A histidine on a helix of the target lies against a tyrosine, a proline and tryptophans of the starting nanobody, marking one end of a largely helical binding site. The target is a stress-response A/B barrel domain-containing protein from Cadophora, or possibly one domain of it. Every structure and outcome here is a computed view of the interface, with no laboratory measurement behind it.

Target sequence: MGGIIRVIMCKIPSEKGQQEFIELYRTMGATAVKDKKPYIVSLTIGVIYPDERSKGFNVVGKTEFKDLDDMKYYEIECEAHQKMKVRAHEIGIEDYILAYYEPAVEVTH

Starting nanobody: QVQLVEYGGGSVQAGGYLRLSCVASGSISRISVTGWYRQAPGKERELVASILSSGYTNYADSVKGRFTISRDNAKNTVYLQMNSLKPEDTAVYYCAAWDSLGPFSPYWGQGTQVTVSS

Predicted structure:
Amino acid sequence: MGGIIRVIMCKIPSEKGQQEFIELYRTMGATAVKDKKPYIVSLTIGVIYPDERSKGFNVVGKTEFKDLDDMKYYEIECEAHQKMKVRAHEIGIEDYILAYYEPAVEVTH
Amino acid sequence: QVQLVEYGGGSVQAGGYLRLSCVASGSISRISVTGWYRQAPGKERELVASILSSGYTNYADSVKGRFTISRDNAKNTVYLQMNSLKPEDTAVYYCAAWDSLGPFSPYWGQGTQVTVSS
Repeated sequence: MGGIIRVIMCKIPSEKGQQEFIELYRTMGATAVKDKKPYIVSLTIGVIYPDERSKGFNVVGKTEFKDLDDMKYYEIECEAHQKMKVRAHEIGIEDYILAYYEPAVEVTH
Repeated sequence: QVQLVEYGGGSVQAGGYLRLSCVASGSISRISVTGWYRQAPGKERELVASILSSGYTNYADSVKGRFTISRDNAKNTVYLQMNSLKPEDTAVYYCAAWDSLGPFSPYWGQGTQVTVSS
């Protein structure tokens, strides 16, 4: 099924900030609803393993949605995501890369 | 992009009141969260109040019960009603607005001075 994958990679200098950002995602993932029902298909977030090819990015979140409409809701209307954005401002995120796509290939073993 | 302009700052005696407004213009269709920060001399900028697109509000403990944030979407304006003002409320007040598709850092207004004398 053609879902939507949304990935954000962040530069968060402080290890405390990295853990705070992960906790914000935990709360957001536990409380995000659309029409009073959970709508995020899956959510992962983690600290990126040290590697110079990561160019200083050190936290990555991956969020899966059923379709683009749900991703737009997440970005524009979702109360849980909005609460996270306000609190995330205080963490000191220096930069981010954001991409979203429909998987062209999915292989499961 | 987004421009934010604050109005309503000024000087007032302790116990008084002021109403700040922040008018948004530009590419504002994507603004979801708005709020107010303040920065006293030599202090870090701190969140005073925020309002989500749903109307949910949040306040710093130091202003709860005295300040009220509200928004008029038809005028693209957010307000801060500040009652029972204290000398410690003296600061530059900044409007903040988050682009729903943008970074975690908000757009900022230029700030408006609020001075509360005893």

Numbering is sequential along each chain and follows no antibody scheme. The histidine is the target's His89. Each variant is built on the best design so far, the template, and compared with it. Substitutions are always in the binder, and the residues they touch belong to the target.

Problem: Serine 53 in CDR2 hydrogen-bonds to Gln82, and phenylalanine 104 in CDR3 packs against Ile8, Phe21, Lys85, Ala88 and Ile93. Could changing serine 53 to threonine and phenylalanine 104 to tyrosine cost the binder some of its grip?

Solution: No, the predicted grip tightens, and this variant becomes the template. The threonine keeps its bonds to Gln82, packs against it and also bonds to Glu77. The tyrosine trades Ile8 for Met84, while binder Ser32 gains a bond to the Ile76 backbone and CDR3 loses backbone bonds to Lys85. Both substitutions probably refine an existing fit, though neither can be credited alone.

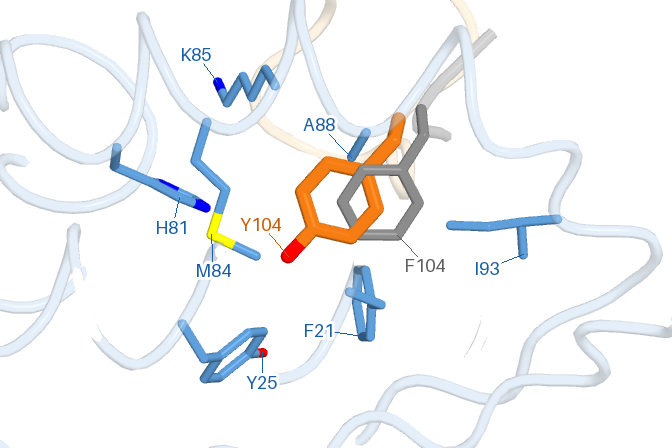
Phenylalanine 104 to tyrosine near target Phe21, Met84, Ala88 and Ile93, with the old side chain gray, the new one orange and target residues blue. Throughout, dashed lines are the polar contacts of just the one model drawn; the discussion ignores those that don't recur across predictions.

Problem: Serine 29 in CDR1 grazes Ile76, and serine 54 in CDR2 hydrogen-bonds to Glu79. Changing serine 29 to arginine and serine 54 to glutamate would impair recognition of the target. True?

Solution: True, predicted recognition is severely impaired, and the template stays. No reliable pose emerges. Glutamate beside the acidic Glu77 and Glu79 could be repelled, but the arginine may also be responsible.

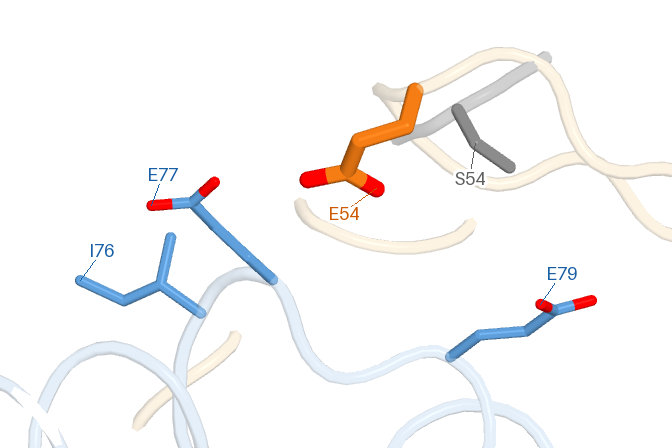
Serine 54 to glutamate near target Ile76, Glu77 and Glu79.

Problem: Is binding diminished when serine 29, at the edge of Ile76, again goes to arginine, with serine 54, the partner of Glu79, changed to tyrosine?

Solution: Yes, predicted binding is greatly diminished, again without a dependable pose. Tyrosine is uncharged, so repulsion cannot explain both results. Position 54 may need a small side chain, or the shared arginine may be the obstacle.

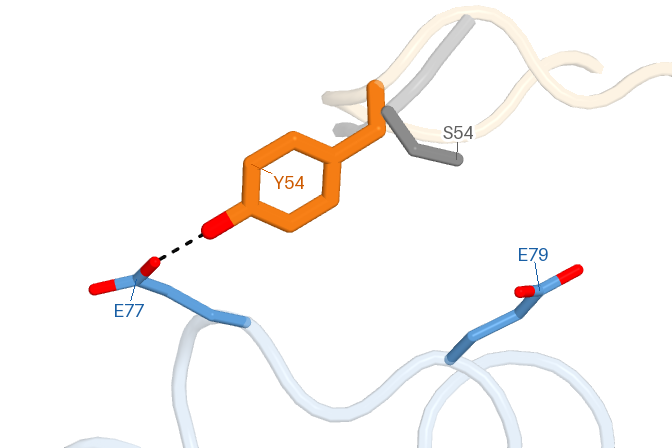
Serine 54 to tyrosine near target Glu77 and Glu79.

Problem: Serine 32 in CDR1 bonds to the Ile76 backbone, proline 103 in CDR3 rests on Ile8 and Tyr96, and tyrosine 104 sits among Phe21, Met84 and Ile93. Serine 32 to asparagine, proline 103 to glycine and tyrosine 104 to tryptophan: good idea or bad for binding?

Solution: Neither, really. Predicted binding holds about steady, and the template is kept. Asparagine bonds to the backbones of Glu75 and Ile76, glycine makes a backbone bond to Tyr96, and tryptophan extends to Ile8 and Tyr96. Losses elsewhere, including binder Thr53's bond to Glu77, may offset these gains.

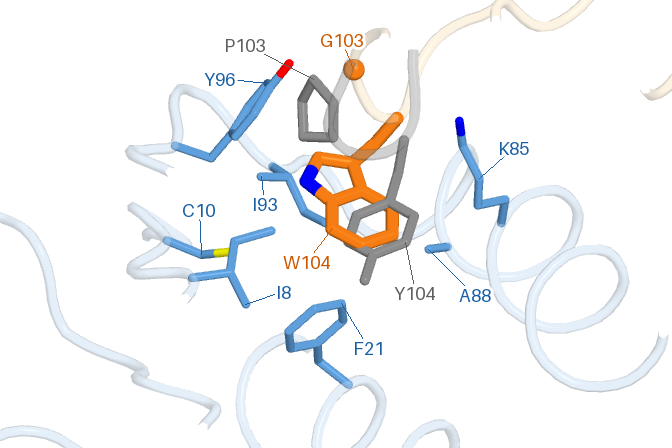
Tyrosine 104 to tryptophan and proline 103 to glycine near target Ile8, Phe21, Ile93 and Tyr96.

Problem: Leucine 52 in CDR2 lies across Glu79, Gln82 and Lys83, and threonine 53 bonds to Glu77 and Gln82. Could leucine 52 to serine with threonine 53 to aspartate weaken the grip?

Solution: Yes, the predicted grip loosens drastically, leaving no trustworthy pose. Serine offers little packing surface, and aspartate would bring negative charge close to Glu77; either could matter.

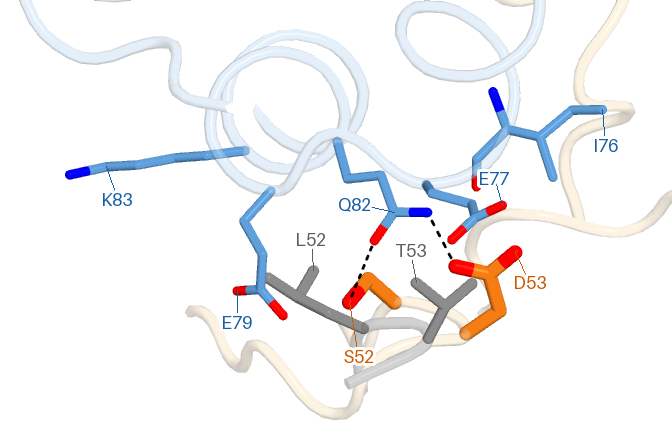
Leucine 52 to serine and threonine 53 to aspartate near target Glu77, Glu79, Gln82 and Lys83.

Problem: Valine 33 in CDR1 packs against Gln82, Lys85 and Val86, with a backbone bond to Gln82, while leucine 101 in CDR3 only brushes Tyr96 and Leu98. Valine 33 to alanine with leucine 101 to methionine would impair recognition. True?

Solution: True, predicted recognition suffers, and the template stands. Alanine hardly reaches Val86, methionine settles against Glu75, and binder Ser32 lets go of Ile76. Removing valine's branches plausibly leaves a gap against the helix, although that substitution is not tested alone.

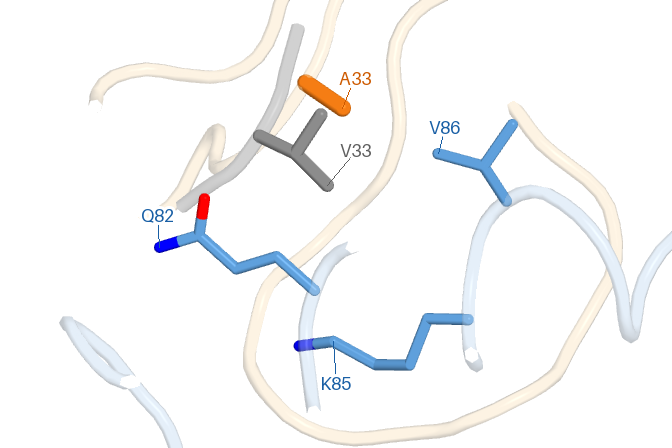
Valine 33 to alanine near target Gln82, Lys85 and Val86.

Problem: Leucine 52 covers Glu79, Gln82 and Lys83, and serine 100 in CDR3 touches Glu75 and Ile76. Is binding diminished in the variant with leucine 52 to threonine and serine 100 to glutamine?

Solution: No, predicted binding is enhanced, and both substitutions enter the template. Threonine packs against Glu79 and Gln82 but leaves Lys83, and glutamine keeps serine's partners. The contacts do not explain the gain, though uncharged polar side chains seem suited to this acidic surface.

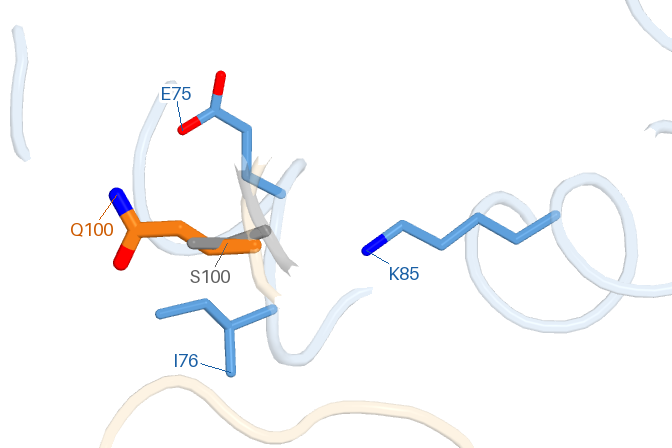
Serine 100 to glutamine near target Glu75, Ile76 and Lys85.

Problem: Serine 32 holds the Ile76 backbone, threonine 52 meets Glu79 and Gln82, and tyrosine 104 occupies the pocket around Phe21. Would serine 32 to arginine, threonine 52 to valine and tyrosine 104 to leucine be a good or bad idea for binding?

Solution: A bad idea by prediction: binding drops steeply, with no credible pose. Arginine may crowd Ile76, and leucine may underfill a pocket that accepts phenylalanine, tyrosine and tryptophan. Valine also removes threonine's hydroxyl, so the cause remains open.

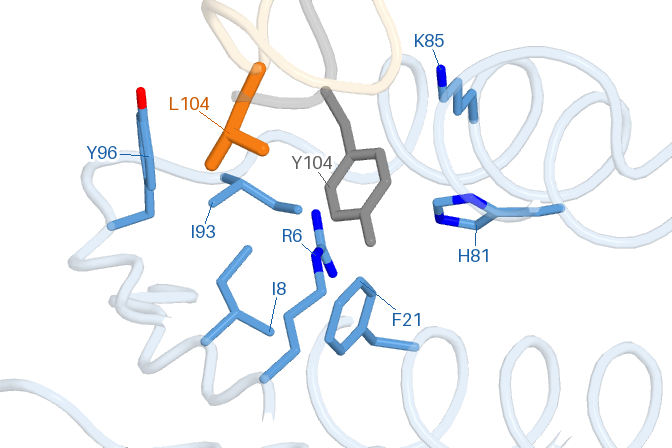
Tyrosine 104 to leucine, laid onto the template's pose, near target Ile8, Phe21, Ile93 and Tyr96.

Problem: Threonine 52 rests on Glu79 and Gln82, and glutamine 100 on Glu75 and Ile76. Could threonine 52 to phenylalanine with glutamine 100 to arginine cost some grip?

Solution: Yes, the predicted grip is far looser. Arginine forms a salt bridge with Glu77 and bonds to the Ile76 backbone, while phenylalanine packs against Gln82 and Lys83. However, binder Ser32 loses Ile76 and binder Val33 loses its backbone bond to Gln82. The larger side chains may displace CDR1, costing more than the salt bridge returns.

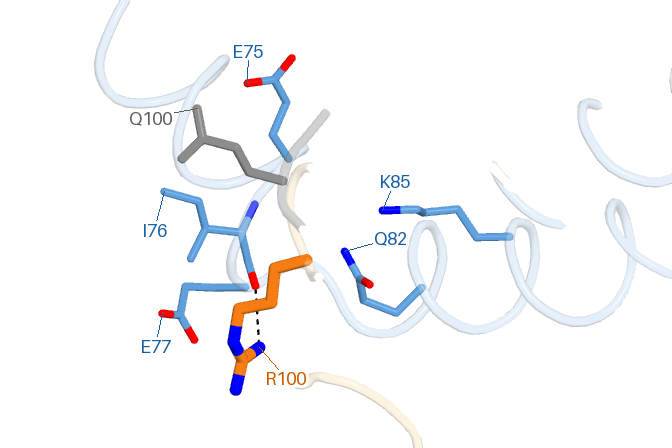
Glutamine 100 to arginine near target Glu75, Ile76, Glu77 and Lys85.

Problem: Threonine 52 packs against Glu79 and Gln82, threonine 53 bonds to Gln82, and tryptophan 98 in CDR3 spans Lys85, Val86 and His89. Threonine 52 to isoleucine, threonine 53 to arginine and tryptophan 98 to phenylalanine would together impair recognition. True?

Solution: True, predicted recognition deteriorates sharply, and the pose is uncertain. Arginine may be too long for the spot beside Gln82, and phenylalanine would cover less of the helix than tryptophan. Their effects cannot be separated from the isoleucine's.

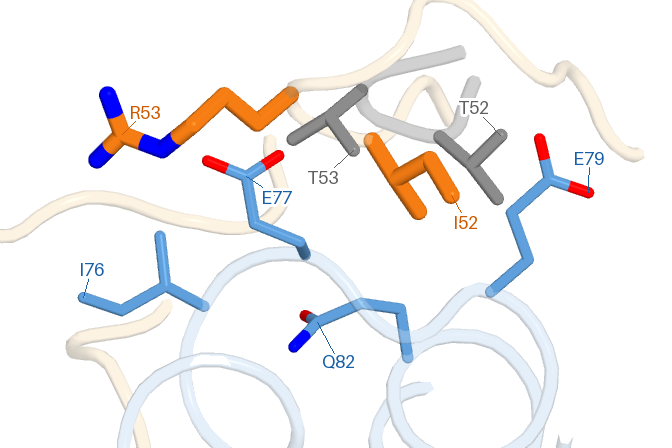
Threonine 53 to arginine and threonine 52 to isoleucine near target Glu77, Glu79 and Gln82.

Problem: Threonine 52 contacts Glu79 and Gln82, glutamine 100 contacts Glu75 and Ile76, and glycine 102 in CDR3 skims Tyr96. Is binding diminished with threonine 52 to phenylalanine, glutamine 100 to phenylalanine and glycine 102 to asparagine?

Solution: Yes, predicted binding is much diminished, and no convincing pose appears. Bulky nonpolar rings probably fit poorly beside these glutamates, though the asparagine could contribute.

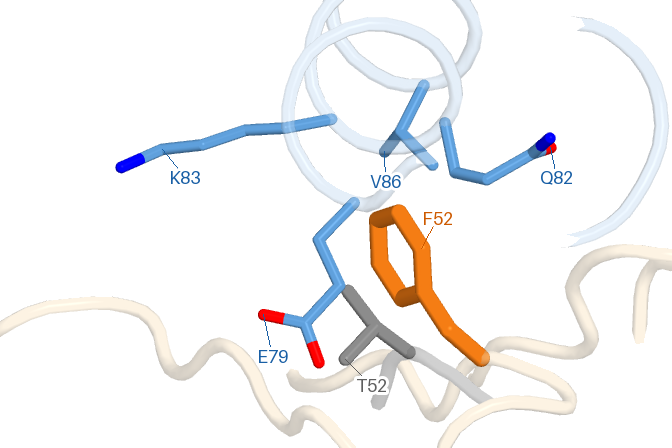
Threonine 52 to phenylalanine near target Glu79, Gln82, Lys83 and Val86.

Problem: Tyrosine 56 in CDR2 lies on Glu79 and Lys83. In CDR3, aspartate 99 grazes Lys85 and glycine 102 grazes Tyr96. Tyrosine 56 to glutamine, aspartate 99 to asparagine and glycine 102 to leucine: good idea or bad for binding?

Solution: A good idea, as predicted affinity rises, and this variant becomes the template. Glutamine hydrogen-bonds to both Glu79 and Lys83, which suits an amide able to donate and accept. The asparagine and leucine remain marginal contacts, and binder Tyr104 leaves Lys85. The new bonds are a likely reason, although the CDR3 substitutions could help by shaping the loop.

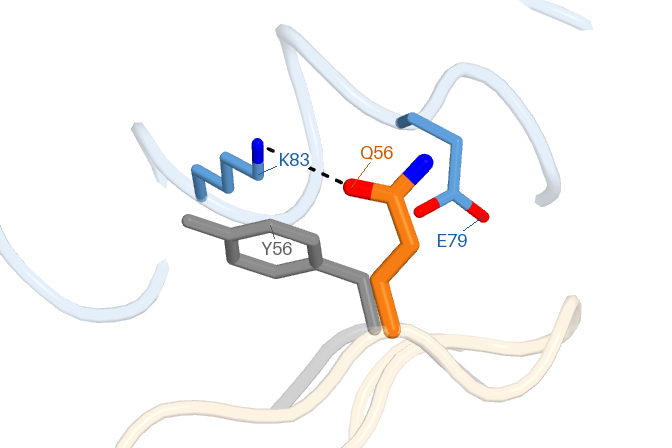
Tyrosine 56 to glutamine near target Glu79 and Lys83.

Problem: In this template, threonine 52 hydrogen-bonds to Glu79 and glutamine 100 to Glu75. Could threonine 52 to phenylalanine with glutamine 100 to phenylalanine loosen the grip?

Solution: Yes, the predicted grip loosens greatly, with no reliable pose. Neither ring can replace those hydrogen bonds. Since the pair fares poorly without asparagine 102 too, that substitution is probably not needed to explain the earlier drop.

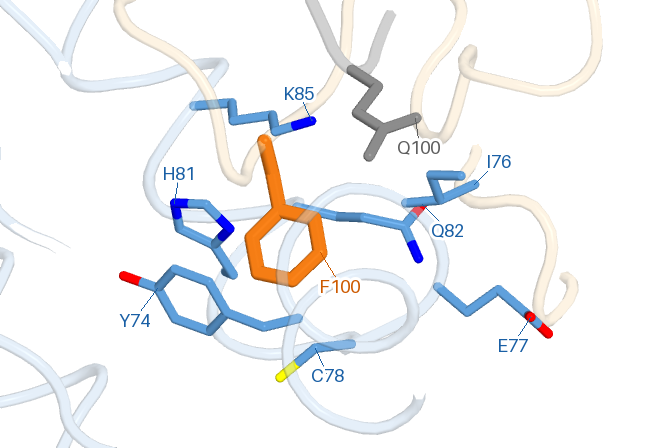
Glutamine 100 to phenylalanine, laid onto the template's pose, near target Ile76, Glu77, His81 and Lys85.

Problem: Serine 50 in CDR2 lightly touches Val86, and proline 106 in CDR3 packs against His89. Serine 50 to glycine with proline 106 to lysine would impair recognition. True?

Solution: True, predicted recognition is heavily impaired, and the binder finds no dependable placement. Flexible lysine may disrupt the ring packing around His89, and both substitutions could make their loops less rigid.

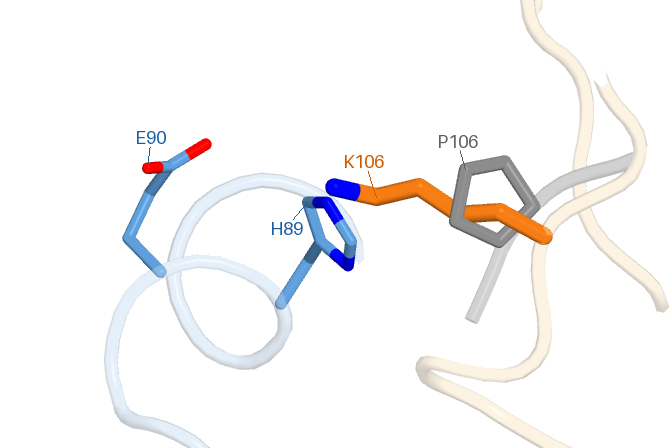
Proline 106 to lysine, laid onto the template's pose, near target His89 and Glu90.

Problem: Serine 32 bonds to the Ile76 backbone, threonine 53 to Gln82 and glutamine 100 to Glu75. Is binding diminished with serine 32 to isoleucine, threonine 53 to phenylalanine and glutamine 100 to isoleucine?

Solution: Yes, predicted binding is far weaker, and the pose is unresolved. None of the new side chains can hydrogen-bond, so they would likely cover polar target groups without satisfying them.

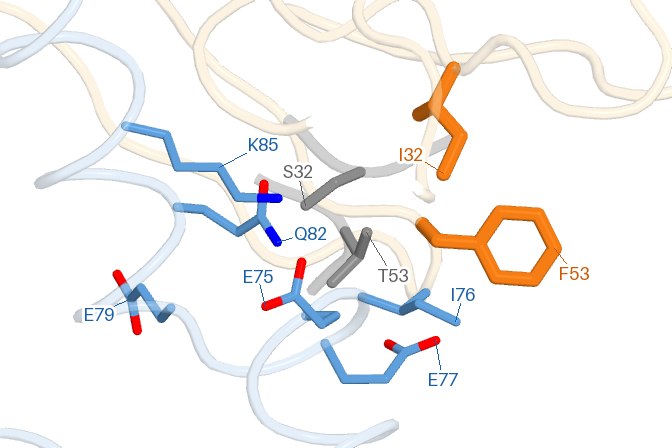
Threonine 53 to phenylalanine and serine 32 to isoleucine near target Ile76, Glu77, Glu79 and Gln82.

Problem: Serine 32 bonds to the Ile76 backbone, and serine 54 to Glu79. Are serine 32 to methionine and serine 54 to histidine a good or bad idea for binding?

Solution: A bad idea, since predicted binding falls sharply and no credible pose remains. Both positions may favor compact hydrogen-bond donors, though every larger residue tried at 54 comes with another substitution.

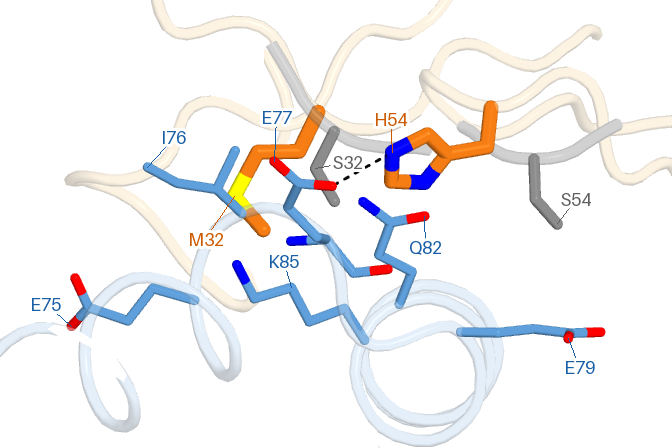
Serine 32 to methionine and serine 54 to histidine near target Ile76, Glu77, Glu79 and Gln82.

The best design is the template that carries Thr52, Thr53, Gln56, Asn99, Gln100, Leu102 and Tyr104. It is predicted to bind far better than the starting nanobody, and its interface is modelled with confidence.

Final sequence: QVQLVEYGGGSVQAGGYLRLSCVASGSISRISVTGWYRQAPGKERELVASITTSGQTNYADSVKGRFTISRDNAKNTVYLQMNSLKPEDTAVYYCAAWNQLLPYSPYWGQGTQVTVSS

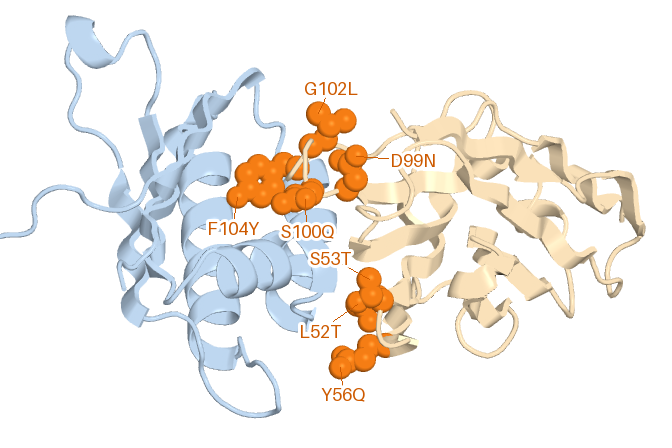
The whole final complex, with the target pale blue, the binder pale orange and side chains that differ from the start as orange spheres.

Along the target's polar stretch from Glu75 to Lys83, the predictions favor uncharged hydrogen-bonding side chains. Binder Ser32 meets the Ile76 backbone, where asparagine also seems acceptable. Binder Thr52, Ser54 and Gln56 converge on Glu79, with the glutamine also reaching Lys83, while binder Thr53 holds Gln82 and binder Gln100 holds Glu75.

Elsewhere they favor close packing. An aromatic ring at binder position 104 fills the pocket of Ile8, Phe21, Met84, Ala88 and Ile93, and binder Val33 and Trp98 cover Lys85 and Val86. The target's His89 is enclosed by binder Tyr37, Trp98, Pro106 and Trp108.

The predictions discourage bulky or charged replacements at binder positions 32, 52, 53, 54 and 100, even when a salt bridge forms, as well as trimming Val33, Trp98 or Tyr104 and replacing Pro106. Because every variant combines substitutions, these preferences are inferences from the overall pattern.